Mutating a minibinder against a methyltransferase small domain-containing protein

Target sequence: MIKSDVIESISLMKPQGNRLELPSDIKFENYAQVKNALIKAGGKYKRCGFEFTSDAAEMQQRLTSGEVVNDAKKYQYFPTPTPLAKRMVEMANIRASDYCLEPSAGQGSIAAIIRKKSEKLTCIELSHENVKVLKSLGIESLHDDFLKFNCDQRFDKIVANPPFAKNQDIDHVRHMYSLLNDGGRIVTVMSKSWVFGNQKKQVNFRQWLNSTGAKIEELGSGEFKESGTNVSSMLVTIDKTA

Starting binder sequence: SEESRRLINLFLFGTPEQRRRFRERYFDEGGRPTPELRRFFKKYFPDFDLDDFVKAFEESLRRSQ

Predicted structure:
């Protein structure tokens, strides 16, 4: 994760379109570490600032929220676009009586839609700032790491867009399933990296996923156009049979 | 695309028979991808390494026997 002092420095920079400008009245003692973090996130230094291929305010938010952007070529953080979030929640077939979980709630694009269908919603979010946003929307959340989360409560519907880095999407899905009631459903975005990958975790995941009878759909780059990215991903639906 | 979805579903969820038929059609006797498979993969899976797919597919055949 990015060190807290680097996060503080990045939060002081000024976004303007695709550009994140260095403050003119503050000198960063940790500039080398700040520069490294921004370059790893895909930033290019130009005249007192860093230019990105997409919205700099969004990139700043991702970095300061504690998201790991240490391989910008391979794993990019992006919010769930509203059209995709609506589609995912419809696919989950949520009823008012359903206990629902969103394990990486972010600023609540998916959670806000779930809330319209069921008030029995648990949200987990790692970012303190995002927890504040969720609370302002009337969505109670746990400030916690979903991979370390456990509880006696089981869920009927789980809708997620987990982080992709370091096969975390695999770990998230396996954990979601362990918390799912019989007859429950998971609707989640996943990376494409596990589909033909040869790491042991990826191979084991494919075998397990096959045993669940999951349904899989490719999400084209158009699905994330509003997020300013060409990330291709998978939409995975898992029904847990009794 | 429909074609990429079909291969992904065959790879992930295909029966052993379906996988053997795929191997028969798209690999030569030496286990190398045919030109047809190479063109298919370049067209529909440009972000993936064909060698990774070949290794993963052979493993899936070995485990499913």
């Amino acid at each position: 994760m990015i060190k807290s002092d680097v996060i503080e420095s990045i939060s002081l920079m000024k976004p303007q379109g695709n550009r994140l400008e260095l403050p003119s009245d503050i000198k960063f003692e940790n500039y080398a570490q700040v520069k490294n973090a921004l370059i790893k996130a895909g930033g290019k230094y130009k005249r007192c600032g860093f230019e990105f291929t997409s919205d700099a305010a969004e990139m700043q938010q991702r970095l300061t929220s504690g998201e790991v952007v240490n391989d910008a070529k391979k794993y990019q953080y992006f919010p769930t676009p509203t059209p995709l979030a609506k589609r995912m929640v419809e696919m989950a077939n949520i009823r008012a009586s359903d206990y629902c979980l969103e394990p990486s709630a972010g600023q609540g694009s998916i959670a806000a839609i779930i809330r319209k269908k069921s008030e029995k919603l648990t949200c987990i979010e790692l970012s303190h700032e995002n927890v504040k946003v969720l609370k302002s929307l009337g969505i109670e959340s746990l400030h916690d790491d979903f991979l370390k989360f456990n509880c006696d409560q089981r869920f009927d519907k789980i809708v997620a867009n987990p982080p992709f880095a370091k096969n975390q999407d695999i770990d998230h899905v396996r954990h979601m399933y362990s918390l799912l009631n019989d007859g429950g459903r998971i609707v989640t975005v996943m990376s494409k990296s596990w589909v033909f990958g040869n790491q042991k975790k990826q191979v084991n995941f494919r075998q397990w996923l096959n045993s669940t009878g999951a349904k899989i759909e490719e999400l084209g780059s158009g699905e994330f156009k509003e997020s300013g990215t060409n990330v291709s991903s998978m939409l995975v639906t898992i029904d847990k049979t009794a | 695309s429909e074609e990429s979805r079909r291969l992904i579903n065959l790879f992930l969820f295909g029966t052993p028979e379906q996988r053997r038929r795929f191997r028969e059609r798209y690999f030569d006797e030496g286990g190398r991808p045919t030109p047809e498979l190479r063109r298919f993969f370049k067209k529909y899976f440009p972000d993936f390494d064909l060698d990774d797919f070949v290794k993963a597919f052979e493993e899936s055949l070995r485990r499913s026997q």

All structures and effects below come from computational prediction, so real binding may behave differently.

Trial 1. I8M and F45Y go into the starting design, our first baseline, and predicted affinity falls. In the baseline, I8 on the binder's first helix rests against the target's V195 and M234, while F45, in a binder loop, lies against the target's F196. The mutant has no reliable pose, so its contacts are unknown. Methionine is more flexible than isoleucine, and tyrosine brings a hydroxyl that needs a partner. Either could be a liability on this nonpolar surface.

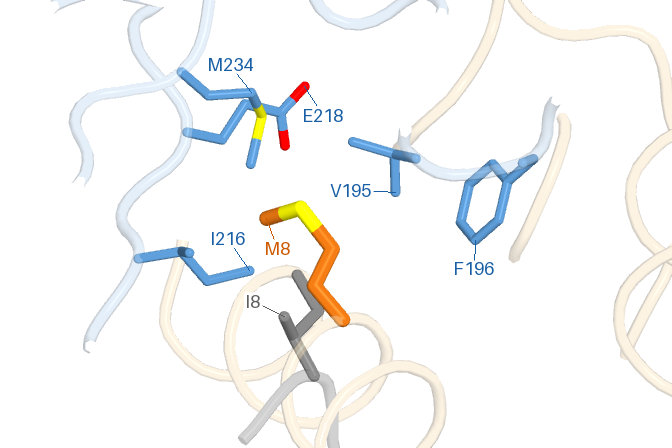
I8M near target V195, F196 and M234, with the old side chain in gray, the new one in orange and target residues in blue. Each close-up shows one of several predicted models, with close polar atoms joined by dashes; the description keeps to bonds found in a majority of the models.

Trial 2. With F41M and F53R, predicted affinity falls sharply. The two phenylalanines come from the binder's third and fourth helices and converge on the target's F196. The mutations remove both rings and put a positive charge in place of one, and the complex can no longer be modelled with confidence. A plausible reading is that this exposed target ring prefers aromatic neighbours, though the pair does not show which loss matters more.

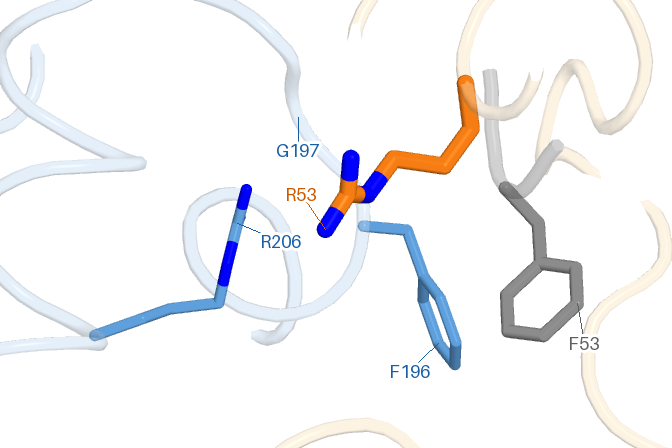
F53R with target F196, G197 and R206.

Trial 3. D52E alone brings a steep fall in predicted affinity. D52, in the binder's fourth helix, uses its backbone to hydrogen bond with the target's N198. Glutamate keeps the charge and adds just one methylene, yet the binder's placement becomes uncertain. A backbone bond does not explain such sensitivity to the side chain, but the result suggests that length matters here.

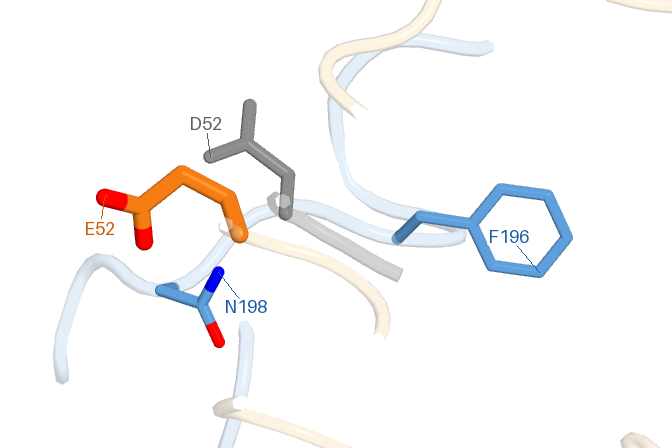
D52E overlaid on the earlier design's pose, beside target F196 and N198.

Trial 4. Predicted affinity rises with L12I, which joins the baseline. In the binder's first helix, leucine touches the target's W194 and R206, whereas isoleucine keeps only W194. The gain therefore does not come from reaching more of the target. The two side chains are equally large and similarly hydrophobic, so perhaps branching closer to the backbone simply fits better against the tryptophan.

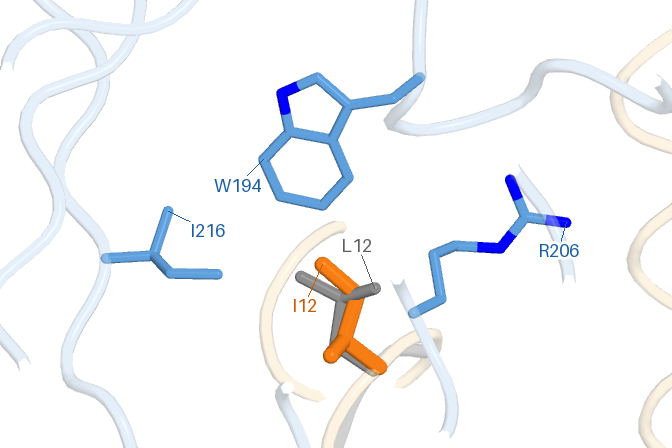
L12I among target W194, R206 and I216.

Trial 5. Pairing N9L with A56V makes predicted affinity fall a long way. N9 in the binder's first helix only grazes the target's I216, and A56 in the fourth helix makes a backbone hydrogen bond to the target's N198. No dependable pose emerges for the mutant. Valine is bulkier than alanine and less comfortable in a helix, which could disturb that close approach, but the leucine may share the blame.

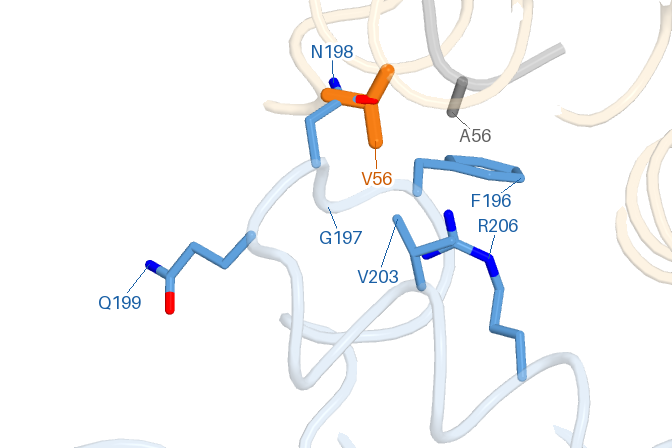
A56V placed on the earlier design's pose, with target F196, G197, N198 and V203.

Trial 6. The mutations are D52P and A56L, and predicted affinity falls heavily. Both original binder residues hydrogen bond to the target's N198 through their backbones, and the mutant cannot be positioned reliably. Proline lacks an amide hydrogen and can distort a helix, while leucine needs much more room than alanine. Either might spoil an interaction that relies on bringing the main chain close to the target.

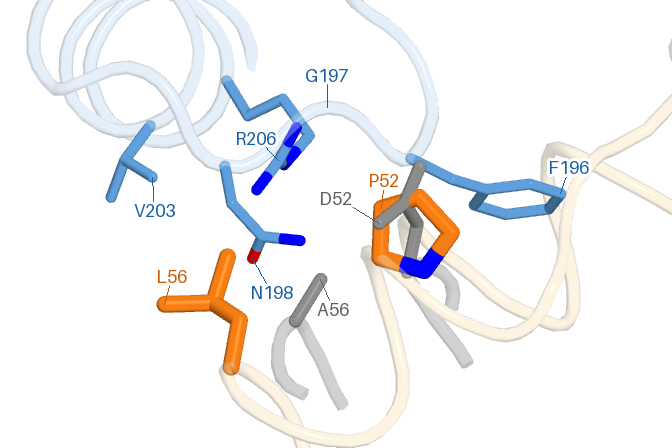
A56L and D52P on the earlier design's pose, near target G197, N198 and V203.

Trial 7. R5N together with E59N makes predicted affinity rise, and both are carried forward. Neither original binder residue has a consistent contact with the target. N5, in the first helix, now hydrogen bonds to the backbone of the target's E218, while N59, in the fourth, just brushes the target's N198. The binder's S1 also picks up a backbone hydrogen bond to E218, and its N9 settles against the target's I216. A short amide is well suited to pairing with exposed strand backbone, which makes N5 the more tempting explanation, but it is not tested alone.

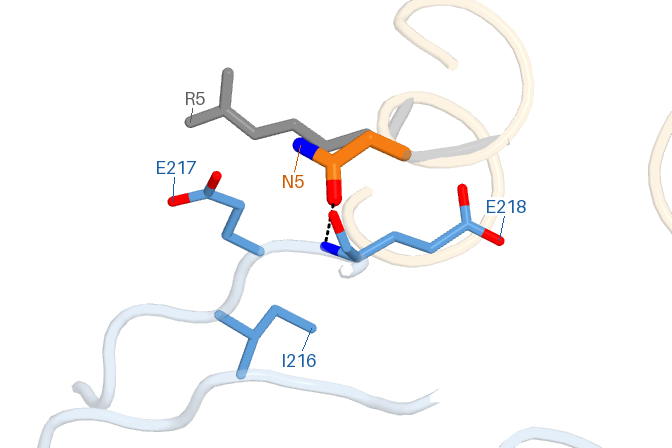
R5N by target I216, E217 and E218, with the old binder superposed on the new pose.

Trial 8. D52E is tried on the updated baseline, and predicted affinity falls sharply again. This time there is a pose to inspect: the backbone hydrogen bond to the target's N198 gives way to a glancing touch. The binder's first helix is affected too. Its I8 gains the target's E218, but S1, L7 and N9 lose their contacts with the target's E218, F196 and I216, respectively. The longer side chain seems to change how the whole binder sits.

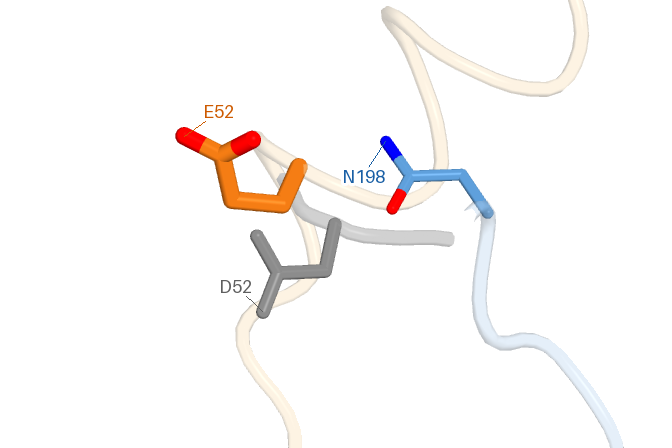
D52E next to target N198, with the old binder overlaid on the new pose.

Trial 9. Under I8F and F13Y, both in the binder's first helix, predicted affinity falls. F8 keeps the target's V195 and M234 and extends to F196 and E218. The original F13 lies across the target's N210, A214 and I216; tyrosine keeps N210, touches G213 and hydrogen bonds to the A214 backbone, but leaves I216. Elsewhere the binder's I12 reaches the target's N210, and its D47 gains a salt bridge to K192 and a hydrogen bond to S232, while its S1 and N9 lose their contacts. The added interactions do not pay off, possibly because the larger side chains displace a helix that already fits well.

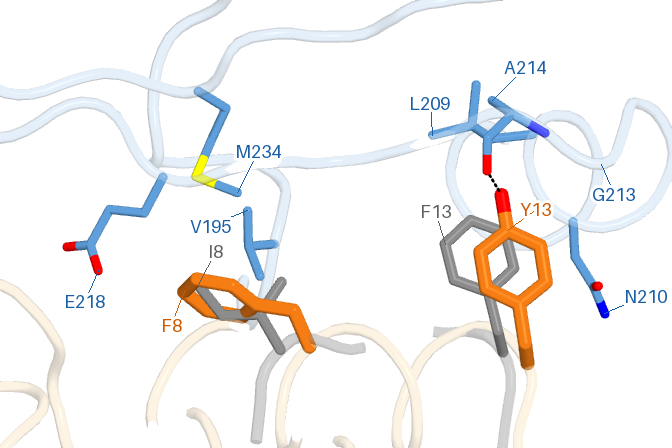
I8F and F13Y with target V195, N210, G213, A214 and M234.

Trial 10. A large fall in predicted affinity follows F13L and A56F. L13 still touches the target's N210 and I216 but misses A214. F56 keeps its backbone bond to the target's N198 and adds packing against F196 and R206. Meanwhile the binder's first helix gains contacts along target residues I216 to E218, but S1 lets go of E218, L7 of F196 and I8 of V195. My inference is that a ring at 56 intrudes on the hydrophobic core of the interface, although the smaller side chain at 13 could also contribute.

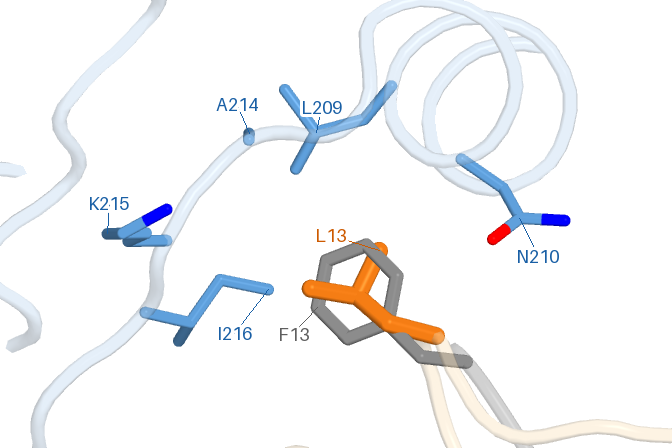
F13L beside target N210, A214 and I216.

Trial 11. A56M on its own causes predicted affinity to fall steeply. Methionine lies against the target's G197, N198 and V203, but the backbone hydrogen bond that alanine makes to N198 disappears. The binder's D52 and K55 lose their hold on N198 as well, while its I8 gains the target's E218. With position 56 isolated, the likely lesson is that a small side chain lets the fourth helix lie close to this target loop. That fits the valine, leucine and phenylalanine variants too.

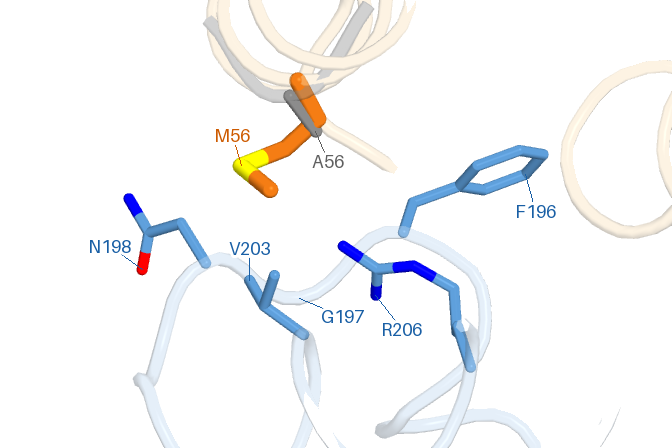
A56M with target G197, N198 and V203.

Trial 12. Predicted affinity falls when F13R and F53K are combined. R13 hydrogen bonds to the backbone of the target's A214 but gives up the ring's packing on N210, A214 and I216. K53 has no lasting contact, where phenylalanine meets the target's F196. The binder's S4 and I8 gain some packing, while its L7, N9 and F48 lose some. Flexible, charged side chains appear to be poor substitutes for these rings, though the cost cannot be divided between them.

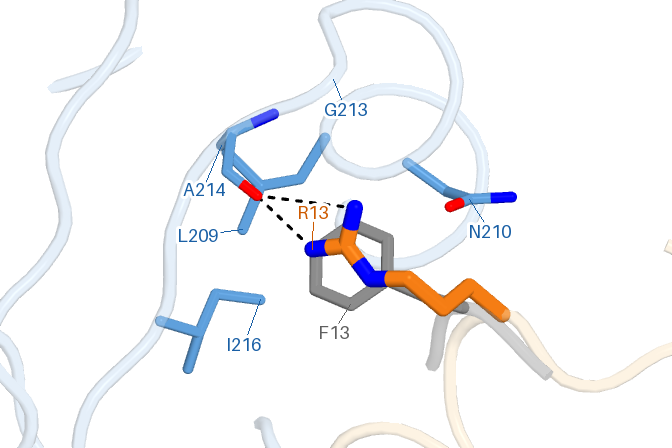
F13R near target N210, A214 and I216.

Trial 13. With S4N, near the start of the binder's first helix, predicted affinity falls by a wide margin. Both serine and asparagine hydrogen bond to the target's E218. The binder's N9 loses the target's I216, and its F48 gains V195. These modest shifts do not account for so large an effect. Serine may just offer the better size and bonding geometry.

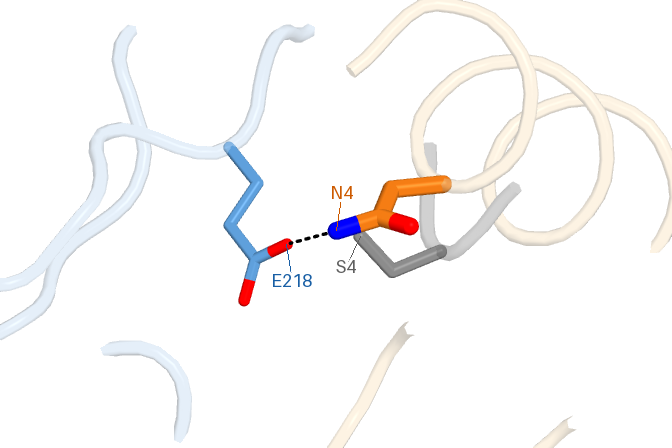
S4N and target E218.

Trial 14. For D52N, predicted affinity falls, though less than with glutamate. The backbone hydrogen bond to the target's N198 survives, and the only contact lost is the distant one between the binder's S1 and the target's E218. Asparagine has nearly the shape of aspartate without the charge, whereas glutamate has the charge with extra length. Together they suggest that binder position 52 benefits from being both short and acidic.

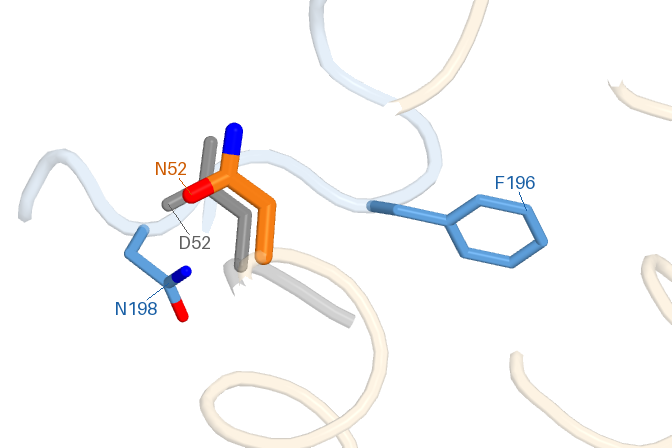
D52N alongside target F196 and N198.

Trial 15. Combining I12K with F41Y leads to a severe fall in predicted affinity. In the baseline, the binder's I12 sits against the target's W194 and its F41 against F196; the mutant yields no trustworthy pose. Lysine would bring a positive charge to a hydrophobic spot near the target's R206, and tyrosine would add a hydroxyl near F196. Both are plausible penalties, and this trial cannot separate them.

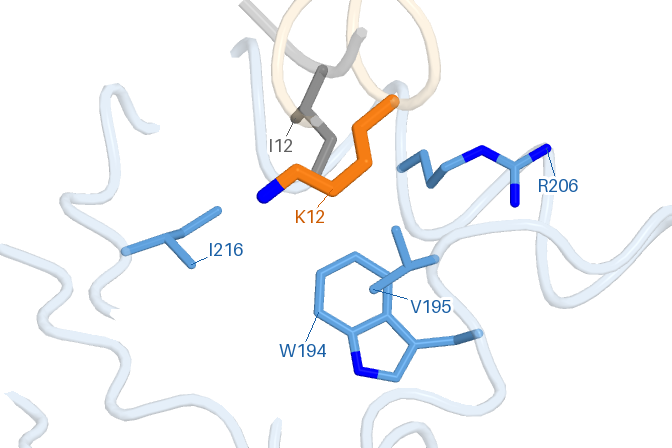
I12K with target W194, V195 and R206.

Trial 16. S4Y and I12Y go in together, and predicted affinity falls drastically. The binder's S4 normally hydrogen bonds to the target's E218, and its I12 packs against W194. The model leaves the mutant's position unresolved. Both tyrosines land on the target-facing side of the first helix, where their bulk may stop it from seating.

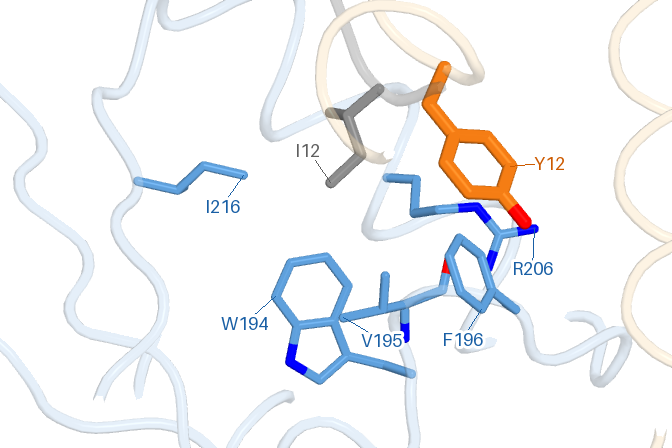
I12Y superposed on the earlier design's pose, near target W194, V195 and I216.

Trial 17. With F41W and F48D, predicted affinity rises, and both enter the baseline. W41 keeps an aromatic contact with the target's F196, using a broader ring. In the binder's loop, F48 lies against the target's K192 and F196; aspartate still touches F196 and forms a salt bridge with K192. The binder's I8 gains the target's E218, while its S1 and N9 contacts vanish, suggesting that those are dispensable. Matching a lysine with an acid and enlarging the ring beside F196 both make chemical sense, but the credit belongs to the pair.

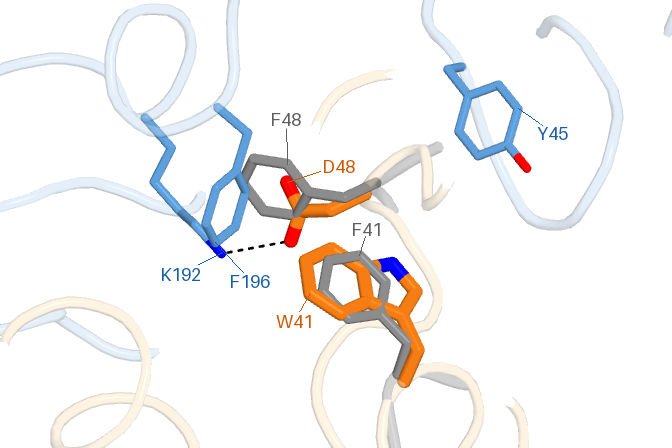
F48D and F41W near target Y45, K192 and F196, with the old binder overlaid on the new pose.

The best design overall carries R5N, L12I, F41W, F48D and E59N. Its predicted affinity is far above that of the start, and its interface is modelled with confidence.

Final binder sequence: SEESNRLINLFIFGTPEQRRRFRERYFDEGGRPTPELRRFWKKYFPDDDLDDFVKAFENSLRRSQ

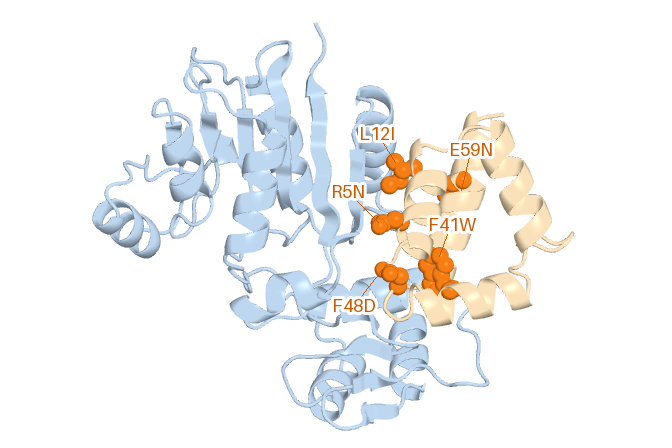
The final complex, with the target in pale blue, the binder in pale orange and side chains that differ from the start as orange spheres.

The predictions favor a hydrophobic cluster around the target's F196, supplied by the binder's L7, F11, W41, F45 and F53. Along the binder's first helix, they favor isoleucine at 8 against the target's V195 and M234, isoleucine at 12 against W194, and phenylalanine at 13 across N210, A214 and I216. Most substitutions at these sites come in pairs, so the individual preferences are tentative, with isoleucine over leucine at 12 the best supported.

Around that core, the predictions favor short polar and acidic side chains. The binder's S4 and N5 hydrogen bond to the target's E218, and its D48 pairs with K192. In the final model, the binder's D49 and D52 both form salt bridges with the target's K35, which may explain why aspartate beats asparagine at 52. D49 also hydrogen bonds to the target's Y31. Alanine at binder position 56 appears to leave room for the backbones of D52 and A56 to reach the target's N198.

The changes to avoid, by these predictions, are larger side chains at binder positions 4, 52 and 56, loss of the charge at 52, and probably positive charges at 12, 13 and 53. Extra contacts are seldom favored here when they come at the expense of how closely the helices sit.